# Side-chain chemistry at a tyrosine-and-glutamate helix on a putative Corynebacterium transcriptional regulator

A tyrosine on a helix is the most distinctive feature of this site. A glutamate follows it directly, and a second glutamate lies three residues further along. The target is a putative transcriptional regulator from Corynebacterium, and the binder is a nanobody.

Target sequence: MRNGDQQTTTRTTPTKRPSKPALLSDPQKLIETANLFKALDSSIRLHIIELLAQRDHFVYELVETLGSSQPLISQHLRVLRKASIVDCQRNGRLITYSLCCRDILKVINLAAVTCKKAKPN

Starting nanobody sequence: QVQLVETGGGSVQAGDSLTLSCAASERNLNIIAIGWYRQVPGKEREPVAALAVKSGITNYADSVEGRFTISRDNAKNTMYLRMSSLKPEDTAVYYCAALVRLSGLLVKTYWGQGTQVTVSS

Here is the predicted structure of the unmutated complex.
């Protein structure tokens, strides 16, 4: 996002209002944003992000902590890597994942508290 | 309070072998992964070897592959790093680490205080 503030401080001029939703009017940005939320649409992937927020982890640590199979954990990591949320480094067979987009935590935290009037079915 | 204590460090000549030990202060820990790390002053701590407890899978950094072996005593909370064909570049403070499951997805990493290994040419 560009300027942190196009807040409409007392704007009474006939000037067109800045289009803060211009991001969502751009077809490519809309697709990228949807893909980001698809990457977050998994409790396992949210747990991976939370673990990586604490520190970098080896793949085997994520496997052991989450109790899922290694192929499944690797598939989830691939989804997160394609979304540019995590990155990996290899030192021999020691594959370390890190959280490279820490702003994703702000998105997740806001989502967890936003719309707290969740409808009970 | 979980404490990990490393022993077995010391000064040796290039080509020698050493075995490091790491003992946990409590016996009933749910250790799910163990690792050895090393740190040279002024540099970041780097991973050396790792063992996934449930699967038994081991992984090593390229610089030690074929020379170091991580293992665990099946009956104890004692972990080992057997180091052979030591080189001056292996000189570092060596730390053991244990990933412990506290409950559910809640995990915590415990670190030892370190043991010095010095390899003279």
């Amino acid at each position: 996002m560009r300027n942190g503030d196009q807040q409409t401080t007392t704007r009474t001029t006939p000037t067109k209002r800045p289009s803060k939703p211009a991001l969502l009017s751009d077809p490519q940005k809309l697709i990228e944003t949807a893909n980001l939320f698809k990457a977050l649409d998994s409790s396992i992937r949210l747990h991976i992000i939370e673990l990586l927020a604490q520190r970098d982890h080896f793949v085997y640590e994520l496997v052991e902590t989450l109790g899922s199979s290694q192929p499944l954990i690797s598939q989830h990591l691939r989804v997160l890597r394609k979304a540019s949320i995590v990155d990996c480094q290899r030192n021999g067979r020691l594959i370390t994942y890190s959280l490279c987009c820490r702003d994703i935590l702000k998105v997740i935290n806001l989502a967890a508290v936003t719309c707290k009037k969740a409808k009970p079915n | 309070q979980v404490q990990l204590v490393e022993t077995g460090g010391g000064s040796v000549q290039a080509g020698d072998s050493l075995t490091l030990s790491c003992a946990a202060s409590e016996r009933n820990l749910n250790i799910i992964a163990i690792g050895w790390y090393r740190q040279v002053p002024g540099k970041e701590r780097e991973p050396v070897a790792a063992l996934a407890v449930k699967s038994g899978i081991t992984n090593y950094a390229d610089s030690v592959e074929g020379r170091f072996t991580i293992s665990r005593d099946n009956a104890k909370n004692t972990m080992y790093l057997r180091m052979s064909s030591l080189k001056p570049e292996d000189t570092a403070v060596y730390y053991c680490a244990a990933l412990v499951r506290l409950s559910g997805l809640l995990v915590k990493t415990y670190w030892g205080q370190g043991t010095q290994v010095t390899v003279s040419s």

In the target, the tyrosine is Tyr60 and the glutamates are Glu61 and Glu64. Phe58 and Arg55 lie in the loop just before them, and Arg93 lies in a separate loop. Nanobody residues are numbered sequentially along the chain. All structures and outcomes here are computed, and no experiment stands behind them.

## The three loops and the glutamate helix

Trial 1 changed one residue in each binder loop of the starting design: Ala33Val in CDR1, Leu51Tyr in CDR2 and Leu99Ile in CDR3. Together these mutations were predicted to destabilize the complex, and the starting design remained the incumbent. Neither version had a dependable modelled placement on the target, so contacts could not explain the result.

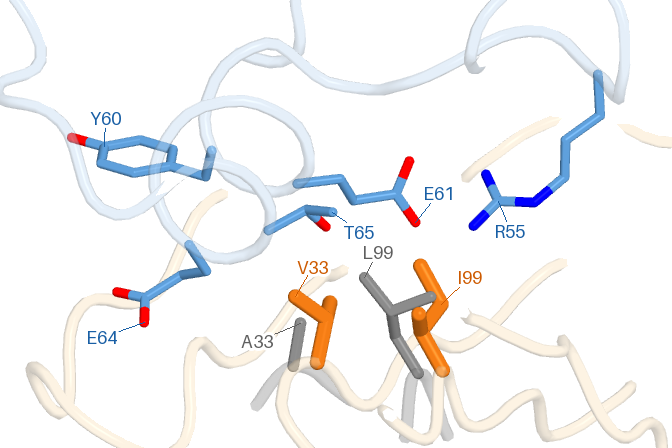
Leu99Ile and Ala33Val, with old side chains gray, new ones orange and target residues Arg55, Tyr60, Glu61, Glu64 and Thr65 blue. Only one of the repeated predictions is pictured each time, with dashes for its possible hydrogen bonds; the text counts only contacts that most of the models share.

Trial 2 made Lys54Arg and Ile57Glu in CDR2 and Leu106Arg in CDR3. The set was predicted to stabilize the complex and became the incumbent. Arg54 now formed a salt bridge with target Glu64, a natural pairing of opposite charges. Glu57 made only slight contact with target Gln70, and Arg106 had no lasting partner. The old contacts were unresolved, so the gain belongs to the set.

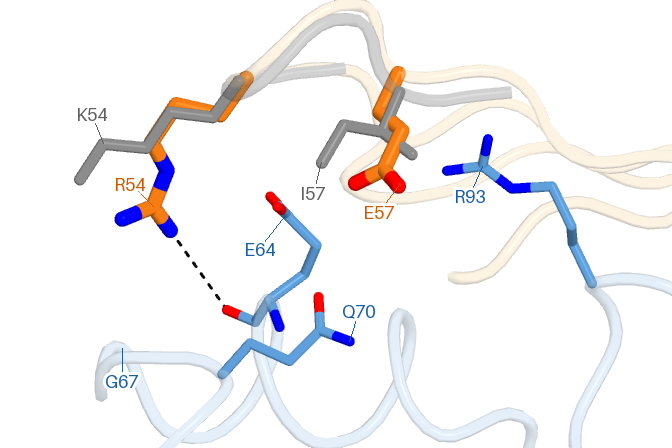
Lys54Arg and Ile57Glu beside target residues Glu64, Gly67, Gln70 and Arg93.

Trial 3 combined Ala33Pro in CDR1, Arg54Lys in CDR2 and Val107Ile in CDR3. It was predicted to destabilize the complex strongly, and the incumbent stayed. In the incumbent, Ala33 lay against target Tyr60, Arg54 bridged to Glu64, and Val107 rested on Thr65. The variant gave no reliable arrangement to compare. Lysine keeps the positive charge, so loss of charge cannot be the reason; proline's rigidity may have disturbed CDR1.

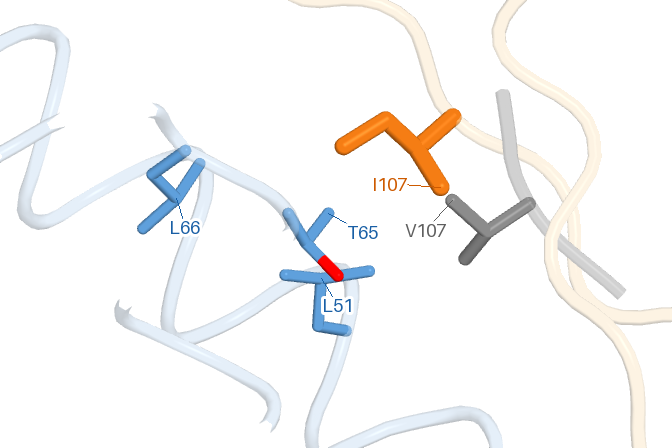
Val107Ile beside target residues Leu51, Thr65 and Leu66.

Trial 4 tested Leu51Thr in CDR2 with Leu99Ala and Thr109Val in CDR3. A large predicted destabilization followed, and nothing was carried forward. Leu51 had made light contact with target Tyr60, and Leu99 had covered Glu61. Thr109 had both touched and hydrogen-bonded Arg55. None of these contacts could be traced in the variant. One likely factor is that valine's side chain cannot hydrogen-bond to Arg55.

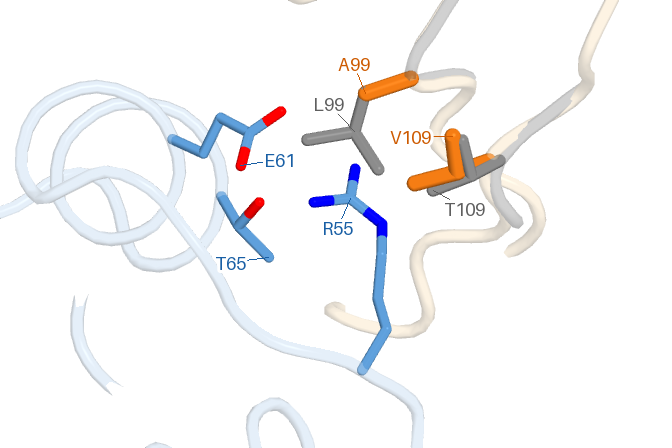
Thr109Val and Leu99Ala, laid onto the earlier pose, with target residues Arg55, Glu61 and Thr65.

## CDR2 at Glu64, with its neighboring loops

Trial 5 placed two polar residues side by side in CDR2, Ala52Asn and Val53Ser. The pair was predicted to stabilize the complex by a large margin and became the incumbent. Asn52 kept alanine's contacts with target Tyr60 and Glu64 and added a hydrogen bond to Glu64, which probably suited that charged residue. Position 53 had no lasting contact before or after. Elsewhere, binder Ile32 lost its contact with Thr65. The two mutations were not tested separately.

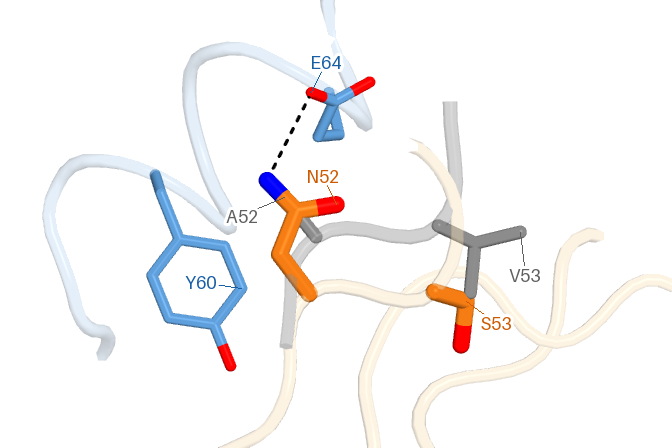
Ala52Asn and Val53Ser beside target residues Tyr60 and Glu64.

Trial 6 introduced Ala33Leu, Leu51Ser and Leu99Tyr, one mutation per loop. The incumbent held, because the trio was predicted to be strongly destabilizing. Ala33 had sat against target Tyr60 and Glu61, Leu51 had hydrogen-bonded Tyr60 through its own backbone, and Leu99 had covered Glu61. The model no longer placed the variant with confidence. Leucine's extra bulk at position 33 may have crowded the helix.

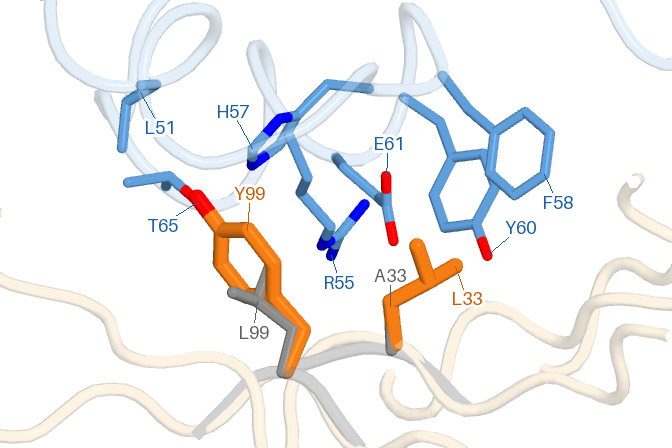
Leu99Tyr and Ala33Leu, laid onto the earlier pose, with target residues Leu51, Arg55, His57, Phe58, Tyr60, Glu61 and Thr65.

Trial 7 paired Ala33Lys in CDR1 with Arg101Ile in CDR3. This, too, was predicted to destabilize the complex greatly, leaving the incumbent in place. The side chain of Arg101 had hydrogen-bonded the target backbone at Glu64 and Thr65 while also resting on Thr65. Ala33 had contacted Tyr60 and Glu61. The variant had no trustworthy pose, but isoleucine's side chain cannot form hydrogen bonds, which probably contributed.

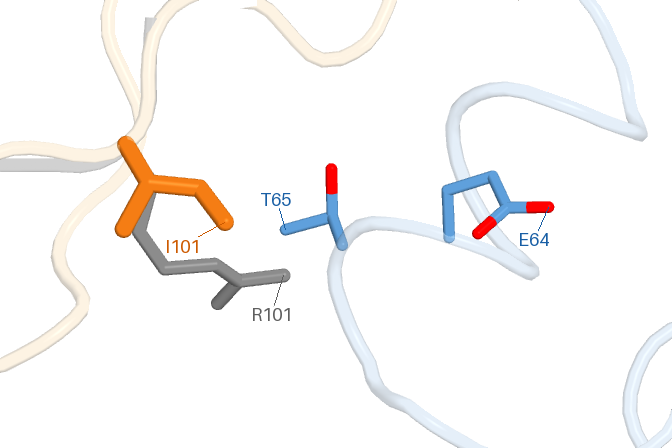
Arg101Ile, laid onto the earlier pose, with target residues Glu64 and Thr65.

Trial 8 exchanged hydrophobic residues within CDR3: Leu105Met and Val107Leu. Despite their modest chemistry, the swaps were predicted to destabilize the complex strongly and were dropped. Leu105 had nestled against target His47 and Leu66, and Val107 against Thr65. Neither contact could be placed afterwards. Hydrophobic character was retained, so side-chain shape is a more plausible cause than polarity, though the contacts do not settle it.

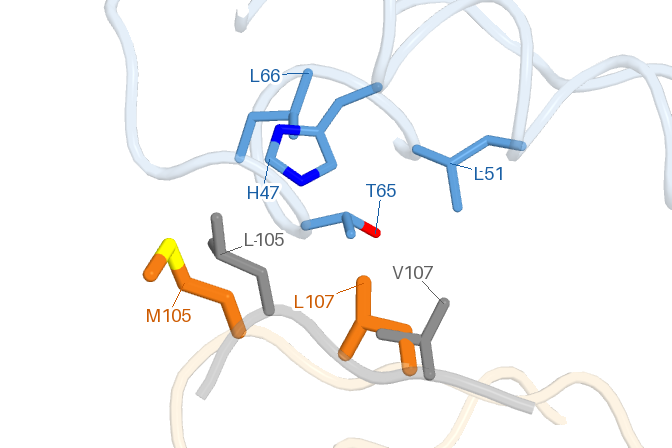
Leu105Met and Val107Leu, laid onto the earlier pose, with target residues His47, Leu51, Thr65 and Leu66.

Trial 9 brought together Ile34Val in CDR1 and Asn52Tyr and Arg54His in CDR2. The prediction was again strong destabilization, so the incumbent was unchanged. Ile34 had only brushed target Tyr60. Asn52 had contacted Tyr60 and Glu64 and hydrogen-bonded Glu64, to which Arg54 had also formed a salt bridge. No firm contacts were modelled for the variant. Histidine is often uncharged near neutral pH, so it may have been a poorer partner for Glu64.

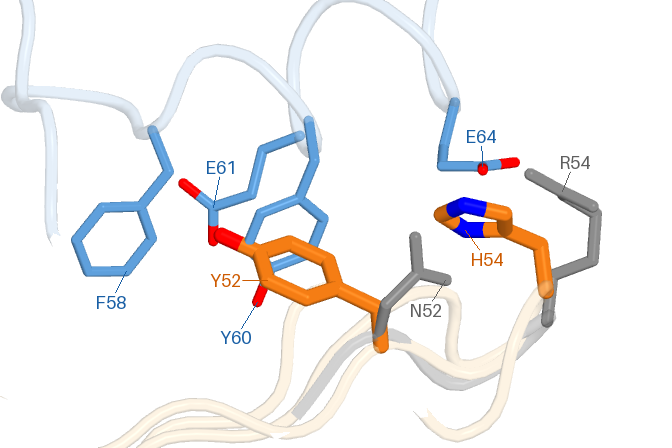
Asn52Tyr and Arg54His, laid onto the earlier pose, with target residues Phe58, Tyr60, Glu61 and Glu64.

## Around Phe58, Tyr60 and Glu61

Trial 10 made two alanine mutations, Asn52Ala in CDR2 and Lys108Ala in CDR3. Together they were predicted to destabilize the complex by a wide margin, and the incumbent remained. Ala52 still met target Glu64 but lost Tyr60 and the hydrogen bond, which its side chain cannot make. Position 108 had no lasting contact in either version. Ile32 regained Thr65, while Ala33 lost Tyr60 and Glu61, and Arg54 lost its packing against Glu64.

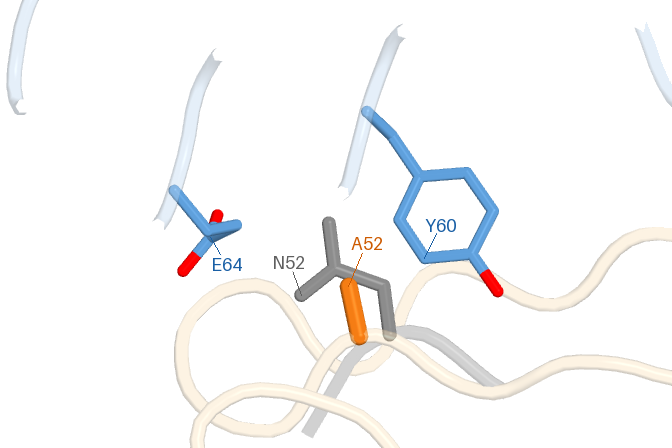
Asn52Ala beside target residues Tyr60 and Glu64.

Trial 11 joined Ile34Pro in CDR1 to Ala50Gly in CDR2. Strong destabilization was predicted, and neither mutation was kept. Ala50 had rested against target Phe58 and Tyr60, with Ile34 making slight contact with Tyr60. The variant's contacts could not be assigned. Proline stiffens a backbone and glycine loosens it, so either loop may have been disturbed.

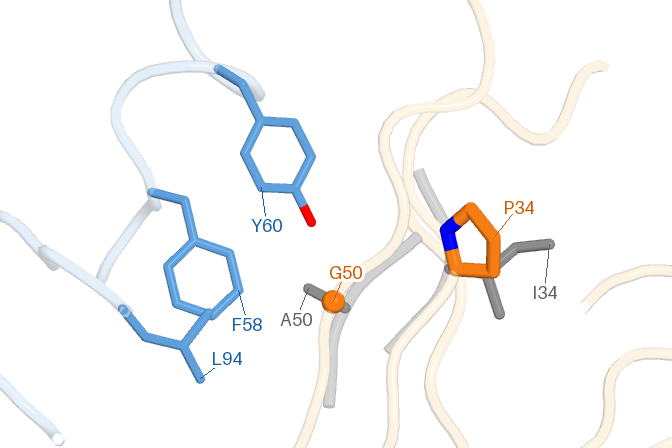
Ala50Gly and Ile34Pro beside target residues Phe58, Tyr60 and Leu94.

Trial 12 set Ala50Trp in CDR2 alongside Leu99Arg in CDR3. The complex was predicted to be much less stable, and the incumbent carried on. Ala50 had occupied a place against target Phe58 and Tyr60, and Leu99 one against Glu61. Both contacts disappeared from the model. Tryptophan was probably too large to replace alanine there; an arginine near Glu61 might have seemed favorable on charge alone, but the pair did not benefit.

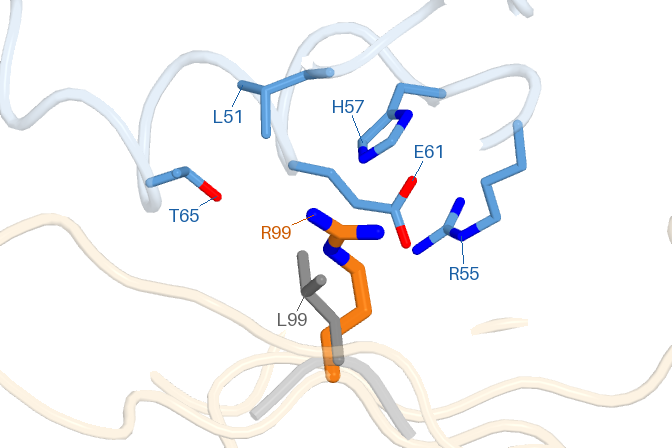
Leu99Arg, laid onto the earlier pose, with target residues Leu51, Arg55, His57, Glu61 and Thr65.

Trial 13 returned to Asn52Ala, this time with Leu102Ile in CDR3. The pair was predicted to be strongly destabilizing, and the incumbent was retained. Ala52 kept its contacts with target Tyr60 and Glu64 but not the hydrogen bond to Glu64, whose loss probably mattered. Position 102 made no lasting contact before or after. In CDR3, Arg101 lost its packing on Thr65 and Leu105 its contact with Leu66.

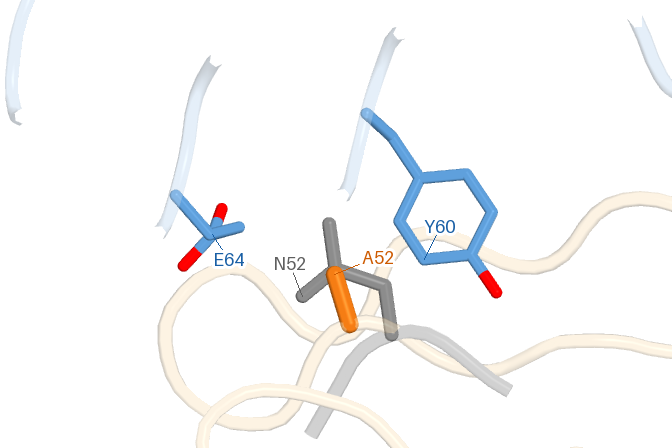
Asn52Ala beside target residues Tyr60 and Glu64.

Trial 14 replaced two alanines with serine, Ala33Ser in CDR1 and Ala50Ser in CDR2. This pair was predicted to stabilize the complex and became the incumbent. Ser33 kept alanine's contacts with target Tyr60 and Glu61 and added a hydrogen bond to Glu61, a plausible benefit of a small polar group. Ser50 kept the contacts with Phe58 and Tyr60. Ile32 also regained Thr65. The two contributions were not separated.

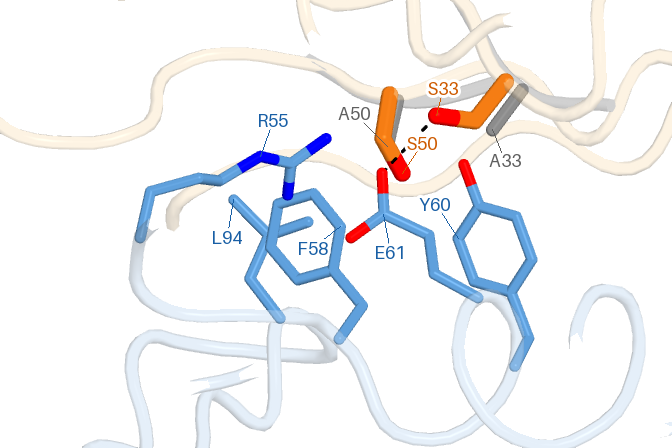
Ala50Ser and Ala33Ser beside target residues Arg55, Phe58, Tyr60, Glu61 and Leu94.

## From Glu64 to Arg93

Trial 15 introduced Ile34Val in CDR1 and Ser50Ile in CDR2. It was predicted to destabilize the complex, and the incumbent stood. Ile50 still met target Phe58 and Tyr60, but Val34 lost the slight contact with Tyr60. Asn52 also lost its hydrogen bond to Glu64, perhaps because the bulkier residue at position 50 shifted CDR2.

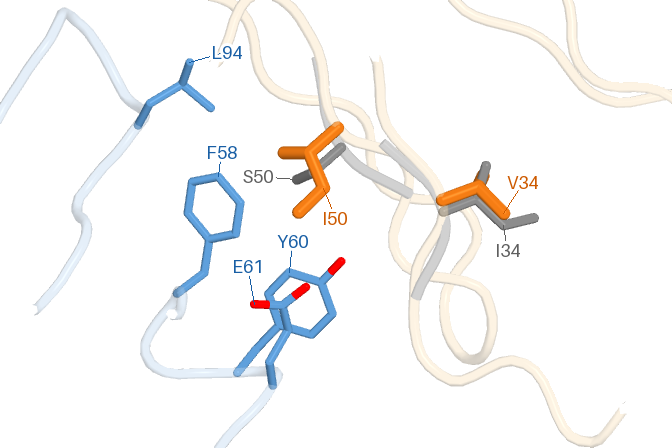
Ser50Ile and Ile34Val beside target residues Phe58, Tyr60, Glu61 and Leu94.

Trial 16 spread Ile32Val, Asn52Gly and Leu105Ile over the three loops. A strong predicted destabilization ruled the set out. Val32 kept target Glu64 and Thr65. Gly52, lacking a side chain to hydrogen-bond, only grazed Glu64. Ile105 kept His47, exchanged Leu66 for Glu50 and gained a backbone hydrogen bond to Gln54. Arg54 and Ser55 also gained hydrogen bonds along the helix, but Ser33 lost Glu61 and Arg54 lost its packing on Glu64.

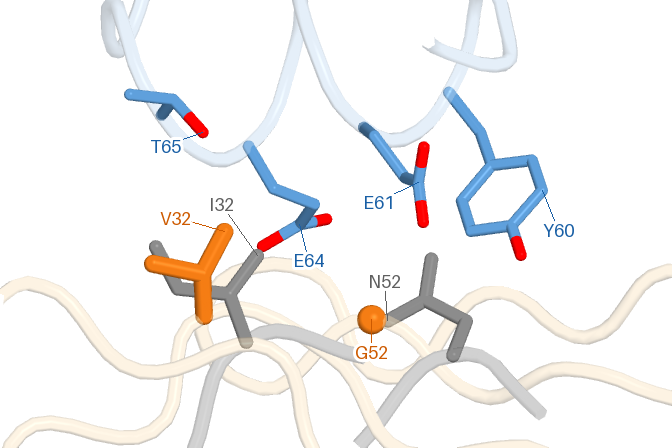
Ile32Val and Asn52Gly beside target residues Tyr60, Glu61, Glu64 and Thr65.

Trial 17 changed three CDR2 residues: Ser50Thr, Arg54Gly and Asn59Trp. They were predicted to destabilize the complex strongly, so the incumbent was kept. Ser50 had lain against target Phe58 and Tyr60, Arg54 had bridged to Glu64, and Asn59 had rested on Arg93. The variant's placement was uncertain. Glycine removes the charge that had paired with Glu64, a likely part of the loss.

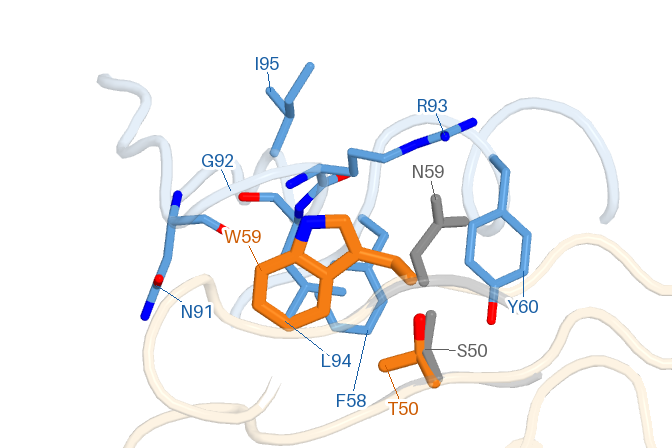
Ser50Thr and Asn59Trp, laid onto the earlier pose, with target residues Phe58, Tyr60, Asn91, Gly92, Arg93, Leu94 and Ile95.

Trial 18 matched Asn59Arg in CDR2 with Thr109Phe in CDR3. The pair was predicted to destabilize the complex, and the incumbent was not replaced. Arg59 kept target Arg93 and added Leu94. Phe109 still lay against Arg55 but lost the hydrogen bond, which its side chain cannot supply; that may have outweighed the added contact.

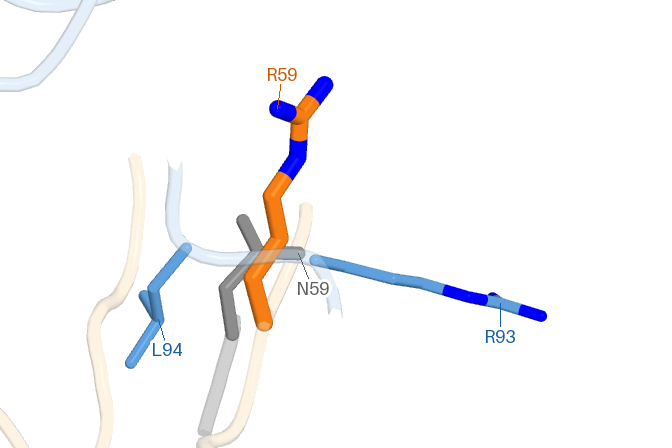
Asn59Arg beside target residues Arg93 and Leu94.

The overall best was therefore the design from trial 14, predicted to form a far more stable complex than the starting nanobody.

Final nanobody sequence: QVQLVETGGGSVQAGDSLTLSCAASERNLNIISIGWYRQVPGKEREPVASLNSRSGETNYADSVEGRFTISRDNAKNTMYLRMSSLKPEDTAVYYCAALVRLSGLRVKTYWGQGTQVTVSS

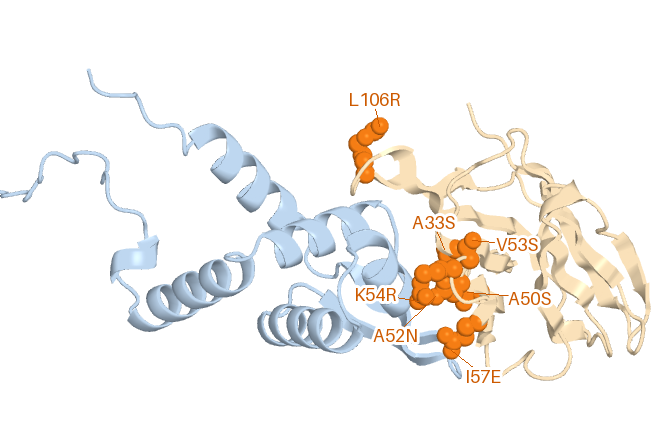
The whole final complex, with the target pale blue, the binder pale orange and the side chains that differ from the start shown as orange spheres.

## What the site asks of a binder

The predictions favor a polar CDR2 facing Glu64. Arginine at position 54 supplied a salt bridge, and lysine, histidine and glycine there all appeared in losing sets. Asparagine at 52 added a hydrogen bond; alanine (twice), glycine and tyrosine fared worse, always with other mutations.

Beside Phe58, Tyr60 and Glu61, positions 33 and 50 favored small side chains, with serine in the best design. Bulky replacements are best avoided, but small size alone was not enough: glycine and threonine at 50 also belonged to losing sets.

In CDR3, the predictions favor keeping Leu99 on Glu61, Arg101 on the backbone at Glu64 and Thr65, Leu105 on His47 and Leu66, and Val107 on Thr65. Even similar hydrophobic replacements at 99, 105 and 107 accompanied losses. Thr109 offered Arg55 both contact and a hydrogen bond, which neither valine nor phenylalanine preserved. Leu51 and Asn59 also seem best left alone. Because most mutations were tested in groups, these are preferences for each position, not measured contributions.